# A minibinder against a histidine phosphatase family protein

The target is a histidine phosphatase family protein from an Actinomycetes bacterium.

Target sequence: MKFVLVRHGATEWSLSGRHTGRTDLPLLAQGRSQAESARPLVQAITAGCDAVALSSSPLIRAQETASIIVGAGKFDVDDRLREFDYGAYEGLTTPEIKAMVPDWTLWDGCPGGESMHHVVARVDAFLRDARARDVQVTVVFAHGHLLRILAARALDQPGSLGRHLALDTGSVSEIEDLRDGPAITRWNNCGR

Starting binder sequence: GRRRQYEYEADDIEELLRRFDLDPSRIRRIGNVYYLDQDDPNKRYLFYERDGRVVLVVIVREDD

Co-folded model of the target and the binder:
């Protein structure tokens, strides 16, 4: 099995550094351009594959990215691919949060938001179902925090490994099941 | 150090301020979150609204 991970293109809040969970922001023109630039790589990776599964987060920024890359094709919408729920920190920047909690990091969690356990549980369920499909490639259109955790879990590592896996808007990453186990074979490729 | 988090609920923020003996003049706001502006690096107080009630989150960091 090969997983192709696509982080959605830029939005107003990704550019301003605001944590975006459930707020359903659309792509900027720059974000659409990023998705167009990623299209040739995603198409090249899936070329010659007769069995490809395409799955997107329900949030519009991910679906718009998927539509641009997939074109006339179809993709499934899977609620388990939704971004981390940032709770009370939704829409805040890191400097704003650190004004309240100076040593805070994204990996410490958010009041009223999702726990790491909850995100890992829904990511593990998605990966289990995806690996049970008779397909060569699963393409996932989703979000920065979610995809970093998904990658960690696809490697059988704790979700916290994601803190070391930087991921930019519009990037394409690959995880392949190799002879010695799952491995990252491409990470954070921005098409240029 | 260890980081622990405790949650408490009340009908309004003044009830929680009294309950925890917190100075109202030090309350600041960022977005929908209120916090106690203080110098204690090991204990933070945050407040947000949930289902018509106020939630206090007390974040405690223990030094080794």
């Amino acid at each position: 099995m090969k997983f192709v991970l696509v982080r959605h293109g830029a939005t107003e809040w990704s550019l301003s550094g605001r944590h975006t969970g459930r707020t359903d922001l659309p792509l900027l023109a720059q974000g659409r351009s990023q998705a167009e630039s990623a299209r040739p790589l995603v198409q090249a990776i899936t070329a010659g594959c007769d069995a490809v599964a395409l799955s997107s987060s329900p949030l519009i920024r991910a679906q718009e990215t998927a539509s641009i890359i997939v074109g006339a094709g179809k993709f499934d919408v899977d609620d388990r691919l939704r971004e981390f729920d940032y709770g009370a920190y939704e829409g805040l920047t890191t400097p704003e949060i650190k004004a309240m909690v100076p040593d805070w990091t994204l990996w410490d969690g958010c009041p009223g938001g999702e726990s790491m356990h909850h995100v890992v549980a829904r990511v593990d369920a998605f990966l289990r179902d995806a690996r049970a499909r008779d397909v060569q490639v699963t393409v996932v259109f989703a979000h920065g925090h979610l995809l970093r955790i998904l990658a960690a879990r696809a490697l059988d590592q704790p979700g916290s490994l994601g803190r070391h896996l930087a991921l930019d808007t519009g990037s394409v990453s690959e995880i392949e099941d190799l002879r010695d186990g799952p491995a990252i074979t491409r990470w954070n490729n921005c098409g240029r | 150090g260890r980081r622990r988090q405790y949650e408490y609920e009340a009908d309004d923020i003044e009830e929680l301020l009294r309950r925890f003996d917190l100075d109202p003049s030090r309350i600041r706001r960022i977005g929908n979150v209120y916090y106690l502006d203080q110098d204690d690096p090991n204990k933070r107080y945050l407040f947000y609204e949930r289902d018509g009630r106020v939630v206090l989150v007390v974040i405690v960091r223990e030094d080794d």

Every structure and binding effect described here is computed, and none is measured.

## The binder's first strand and the loop at position 31

We begin with R3Y and G31R, which together improve the modelled interface. On the binder's first strand, R3 forms salt bridges with the target's D103 and D108. Tyrosine gives these up and lies against the target's V101 and D108.

In the loop, G31 only grazes the target's L92. Arginine reaches much further, resting against the target's L92 and R18, hydrogen bonding to the G91 backbone and forming a salt bridge with E96. Those gains may offset the nearby positive charge of the target's R18, though we cannot divide the credit between the changes. Both carry forward.

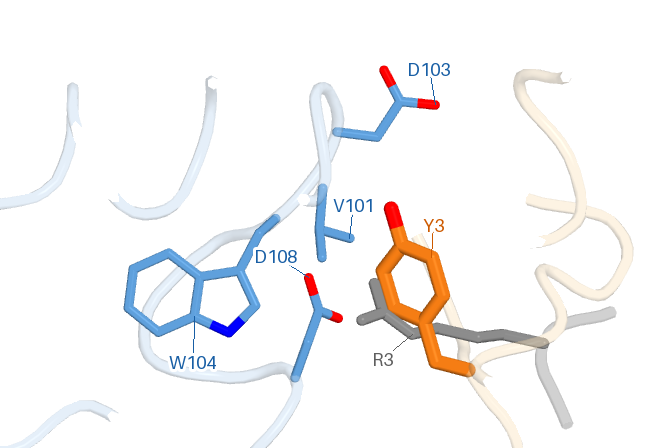
R3Y beside the target's V101, D103, W104 and D108, with the old side chain in gray, the new one in orange and target residues in blue. These views use one predicted model apiece and draw its polar contacts as dashes; the text counts only contacts that most of the models share.

## The sheet facing the target's M100

Next come I30H and L46E, and the result is a far poorer predicted binder than the best design so far, with no reliable placement on the target. I30, on the second strand, normally touches the target's E96 and M100. L46, on the fourth, sits against the target's Y89, M100 and V101. Burying a carboxylate among those side chains is probably costly, although the more polar histidine could contribute too.

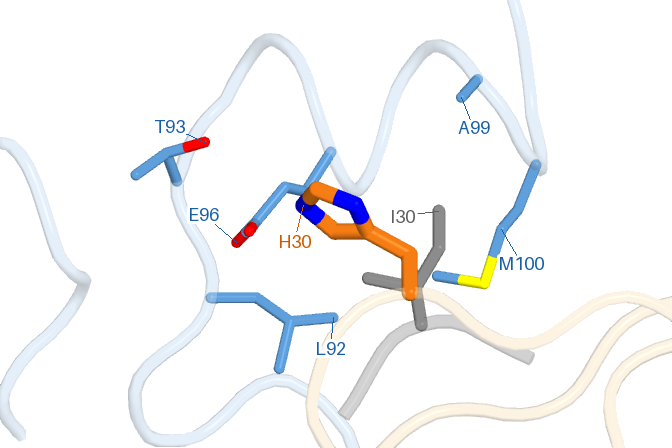
I30H near the target's L92, E96 and M100, with the variant laid onto the earlier design's pose.

With R31S and R44Y, predicted binding is essentially unchanged. Serine loses the arginine's polar bonds and only brushes the target's L92. On the fourth strand, tyrosine covers the target's V101 and P102, as R44 does. Perhaps the ring makes up for the loss in the loop, but the contacts do not establish that. We keep neither change.

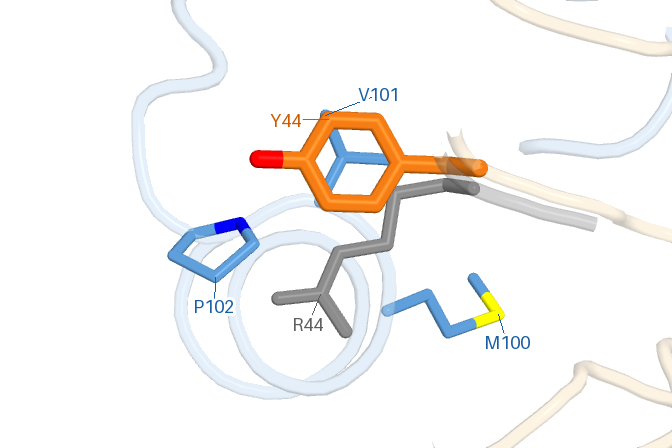
R44Y beside the target's M100, V101 and P102.

Combine Y35L with R44W, and the modelled interface deteriorates sharply. The binder also adopts a different pose. Y35, on the third strand, originally rests on the target's M100, whereas L35 meets the target's H164. W44 leaves the target's V101 and P102 for H164 and A166, and hydrogen bonds to the R163 backbone. Shrinking one side chain while enlarging its neighbour may spoil the original fit.

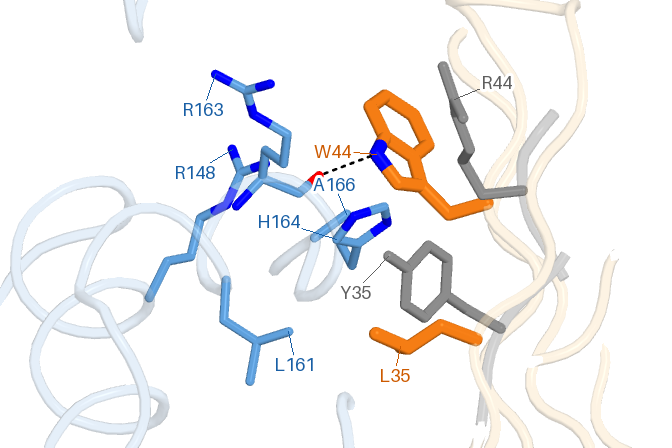
R44W and Y35L near the target's R163, H164 and A166, with the old binder laid onto the new pose.

The variant with V33F and R61Q is a much poorer predicted binder, and its position is uncertain. In the best design so far, V33 on the third strand fits against the target's A88 and M100, while R61 on the fifth pairs with the target's D103. Phenylalanine may be too large for the valine's space, and neutral glutamine cannot form a salt bridge. Either could account for the result.

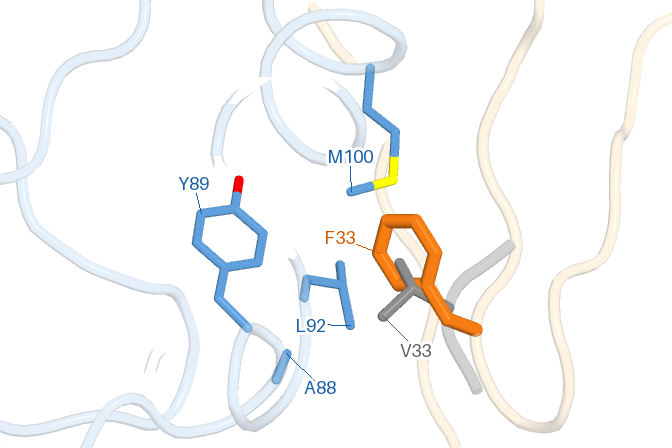
V33F among the target's A88, Y89, L92 and M100, with the variant laid onto the earlier design's pose.

Now take I30L and Y48E: the modelled interface deteriorates severely, leaving no dependable pose. Leucine keeps the nonpolar character of I30, beside the target's E96 and M100, but branches differently. The fourth-strand change is more drastic, putting a charge where the Y48 ring covers the target's A88 and P111. Losing that ring is the likelier cause, though it is not tested alone.

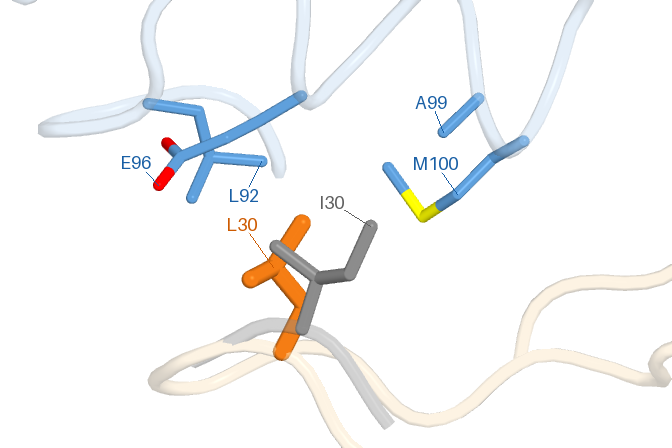
I30L beside the target's L92, E96, A99 and M100.

Q5L with L46Y also gives a far poorer predicted binder that cannot be placed with confidence. Q5, on the first strand, normally touches the target's P111. Tyrosine could in principle suit the target's Y89, M100 and V101, but its rigid ring may not fit where L46 does.

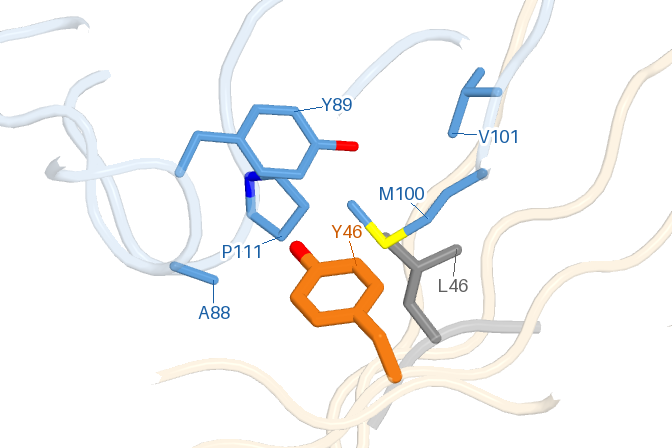
L46Y among the target's A88, Y89, M100, V101 and P111.

When G1N accompanies L46W, the modelled interface deteriorates greatly and again has no trustworthy pose. G1, at the binder's tip, hardly meets the target's D108, so suspicion falls on the tryptophan facing the target's Y89, M100 and V101. Taken with the glutamate and tyrosine variants, this suggests that position 46 needs both the nonpolar character and the modest size of leucine.

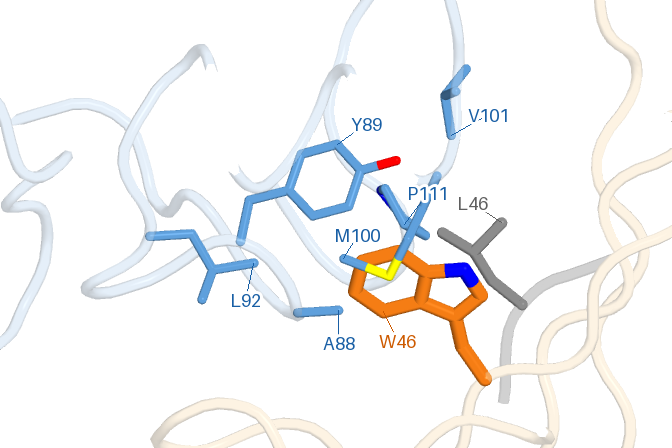
L46W among the target's Y89, L92, M100, V101 and P111.

G1R and V33D make a much poorer predicted binder, with no settled placement. Arginine might reach the target's D108, which G1 scarcely touches, but we have no pose to confirm it. Aspartate brings a charge to where V33 meets the target's A88 and M100, and it is also poorly suited to strands. Both properties plausibly count against it.

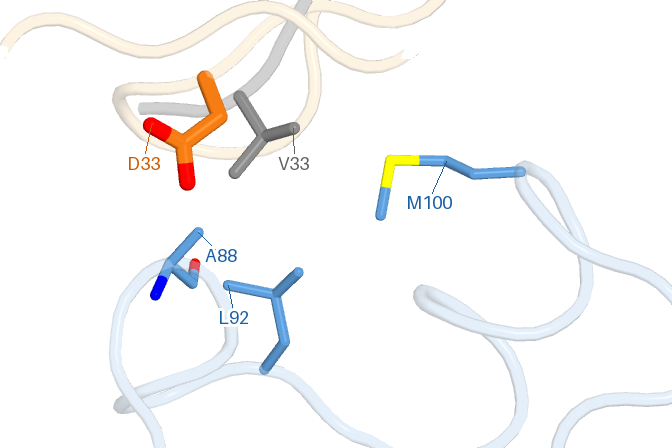
V33D near the target's A88, L92 and M100, with the variant laid onto the earlier design's pose.

With V33I and R44V, the modelled interface deteriorates, though less drastically. Isoleucine retains the valine's contacts with the target's A88 and M100 and adds Y89. V44 loses the arginine's reach to the target's V101 and P102 and only skims M100. Elsewhere, the binder's L46 loses the target's V101, while the binder's R2 and Y3 gain polar bonds along the target loop from P102 to D108. The shorter side chain at 44 may be responsible, but extra bulk at 33 could matter as well.

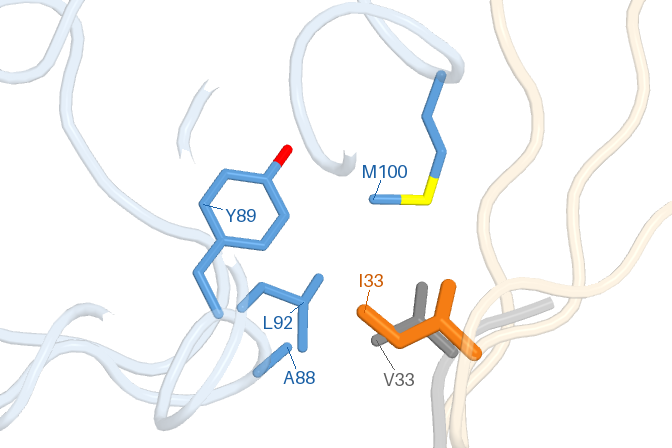
V33I against the target's A88, Y89, L92 and M100.

## The binder's amino terminus, loops and adjoining strands

The pair Y3K and R31S yields a poorer predicted binder. Lysine replaces the tyrosine's contact with the target's V101 by salt bridges to D103 and D108 and a hydrogen bond to the D103 backbone. Serine again gives up the arginine's bonds to the target's G91 and E96. So the new charge pairs do not make up for what is lost, perhaps because water competes for them at the surface.

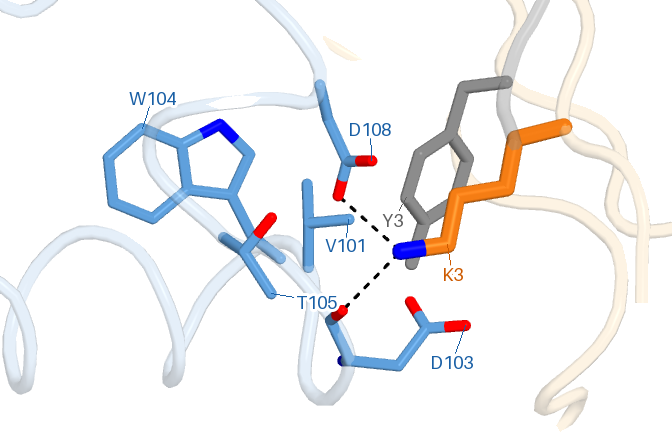
Y3K beside the target's V101, D103, W104 and D108.

For R2F with V33E, the modelled interface deteriorates heavily and no reliable pose emerges. R2, in the terminal loop, has only a glancing contact with the target's D108 in the best design so far. Glutamate, like aspartate earlier, puts a charge where V33 meets the target's A88 and M100, which makes it the more likely cause.

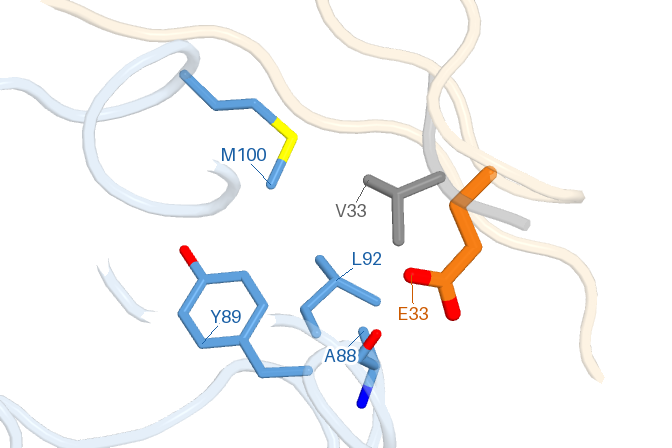
V33E near the target's A88, Y89, L92 and M100, with the variant laid onto the earlier design's pose.

R4F together with R31G produces a poorer predicted binder. Position 4, on the first strand, makes no lasting target contact as either residue. Glycine at 31 loses the arginine's contacts with the target's R18, G91 and E96 and is left grazing L92. This points toward R31 being useful, although an indirect effect of F4 remains possible.

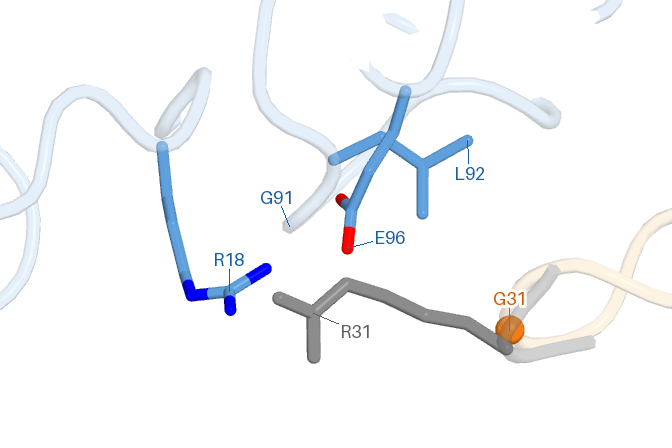
R31G beside the target's R18, G91, L92 and E96.

Then come N32H and K43R, and the modelled interface improves. In the loop, N32 has no steady partner on the target, whereas histidine hydrogen bonds to the target's A88 backbone. Meanwhile the binder's V33 loses its contact with that same alanine. Position 43, on the fourth strand, has no steady target contact before or after. The new hydrogen bond is the most visible explanation, but the changes are only tested together. Both join the best design so far.

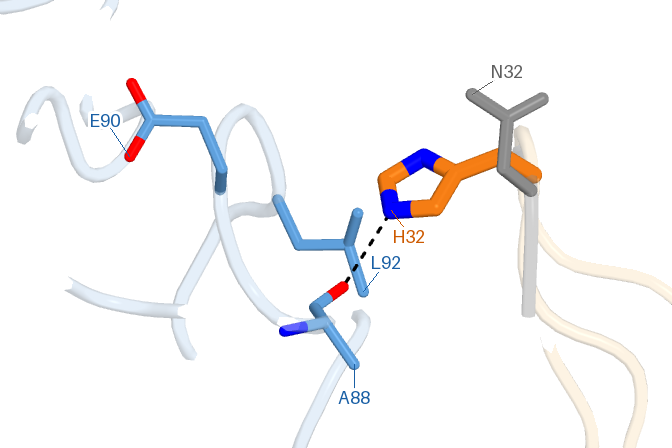
N32H beside the target's A88, E90 and L92.

On that background, R31S and I59L give a poorer predicted binder. Serine once more removes the loop's bonds to the target's G91 and E96. On the fifth strand, I59 lightly touches the target's Y89, V101 and P111, while leucine settles against V101. The binder's H32 also gains contact with the target's L92, and the binder's Q5 loses the target's P111. The added packing apparently does not cover the losses, and we keep neither change.

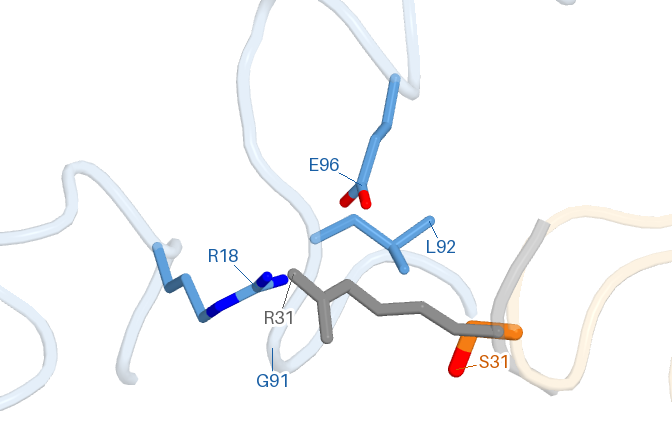
R31S beside the target's R18, G91, L92 and E96.

## The whole interface

The best design overall carries R3Y, G31R, N32H and K43R. It is a far better predicted binder than the starting design, and its interface is modelled with confidence.

Final binder sequence: GRYRQYEYEADDIEELLRRFDLDPSRIRRIRHVYYLDQDDPNRRYLFYERDGRVVLVVIVREDD

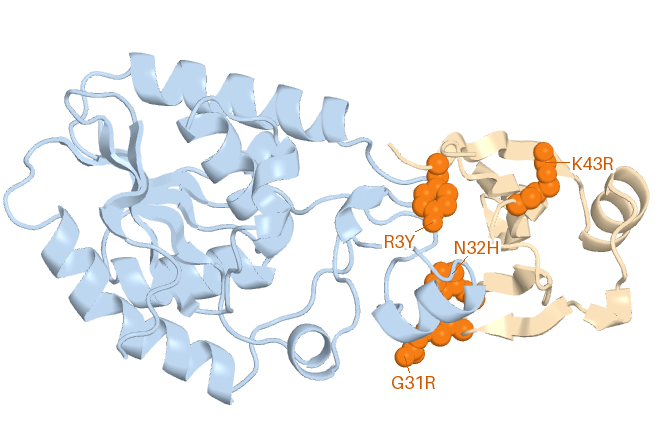
The whole final complex, with the target in pale blue, the binder in pale orange and the side chains that differ from the start as orange spheres.

So what does this target want? The predictions favor a closely fitted, largely nonpolar sheet over the target's A88, Y89, M100, V101 and P111. On the binder, that means compact aliphatic side chains at V33 and L46, aromatic rings at Y35 and Y48, and V57 against the target's P111. Position 44 seems to need enough reach to meet the target's P102, as arginine and tyrosine both have.

Around that centre, the predictions favor a long, positive R31 reaching the target's G91 backbone and E96, flanked by a nonpolar I30 and by H32 bonding to the target's A88 backbone. Three of the four variants that shorten R31 are poorer predicted binders, and the other is level. At the opposite edge, the binder's Y3 covers the target's V101, while the binder's R2 and R61 pair with the target's D108 and D103, respectively.

The predictions argue against acidic side chains at binder positions 33, 46 and 48, aromatic rings at 33 and 46, and the combination of leucine at 35 with tryptophan at 44. Since every variant changes two residues, these preferences remain inferences, best supported where several variants agree.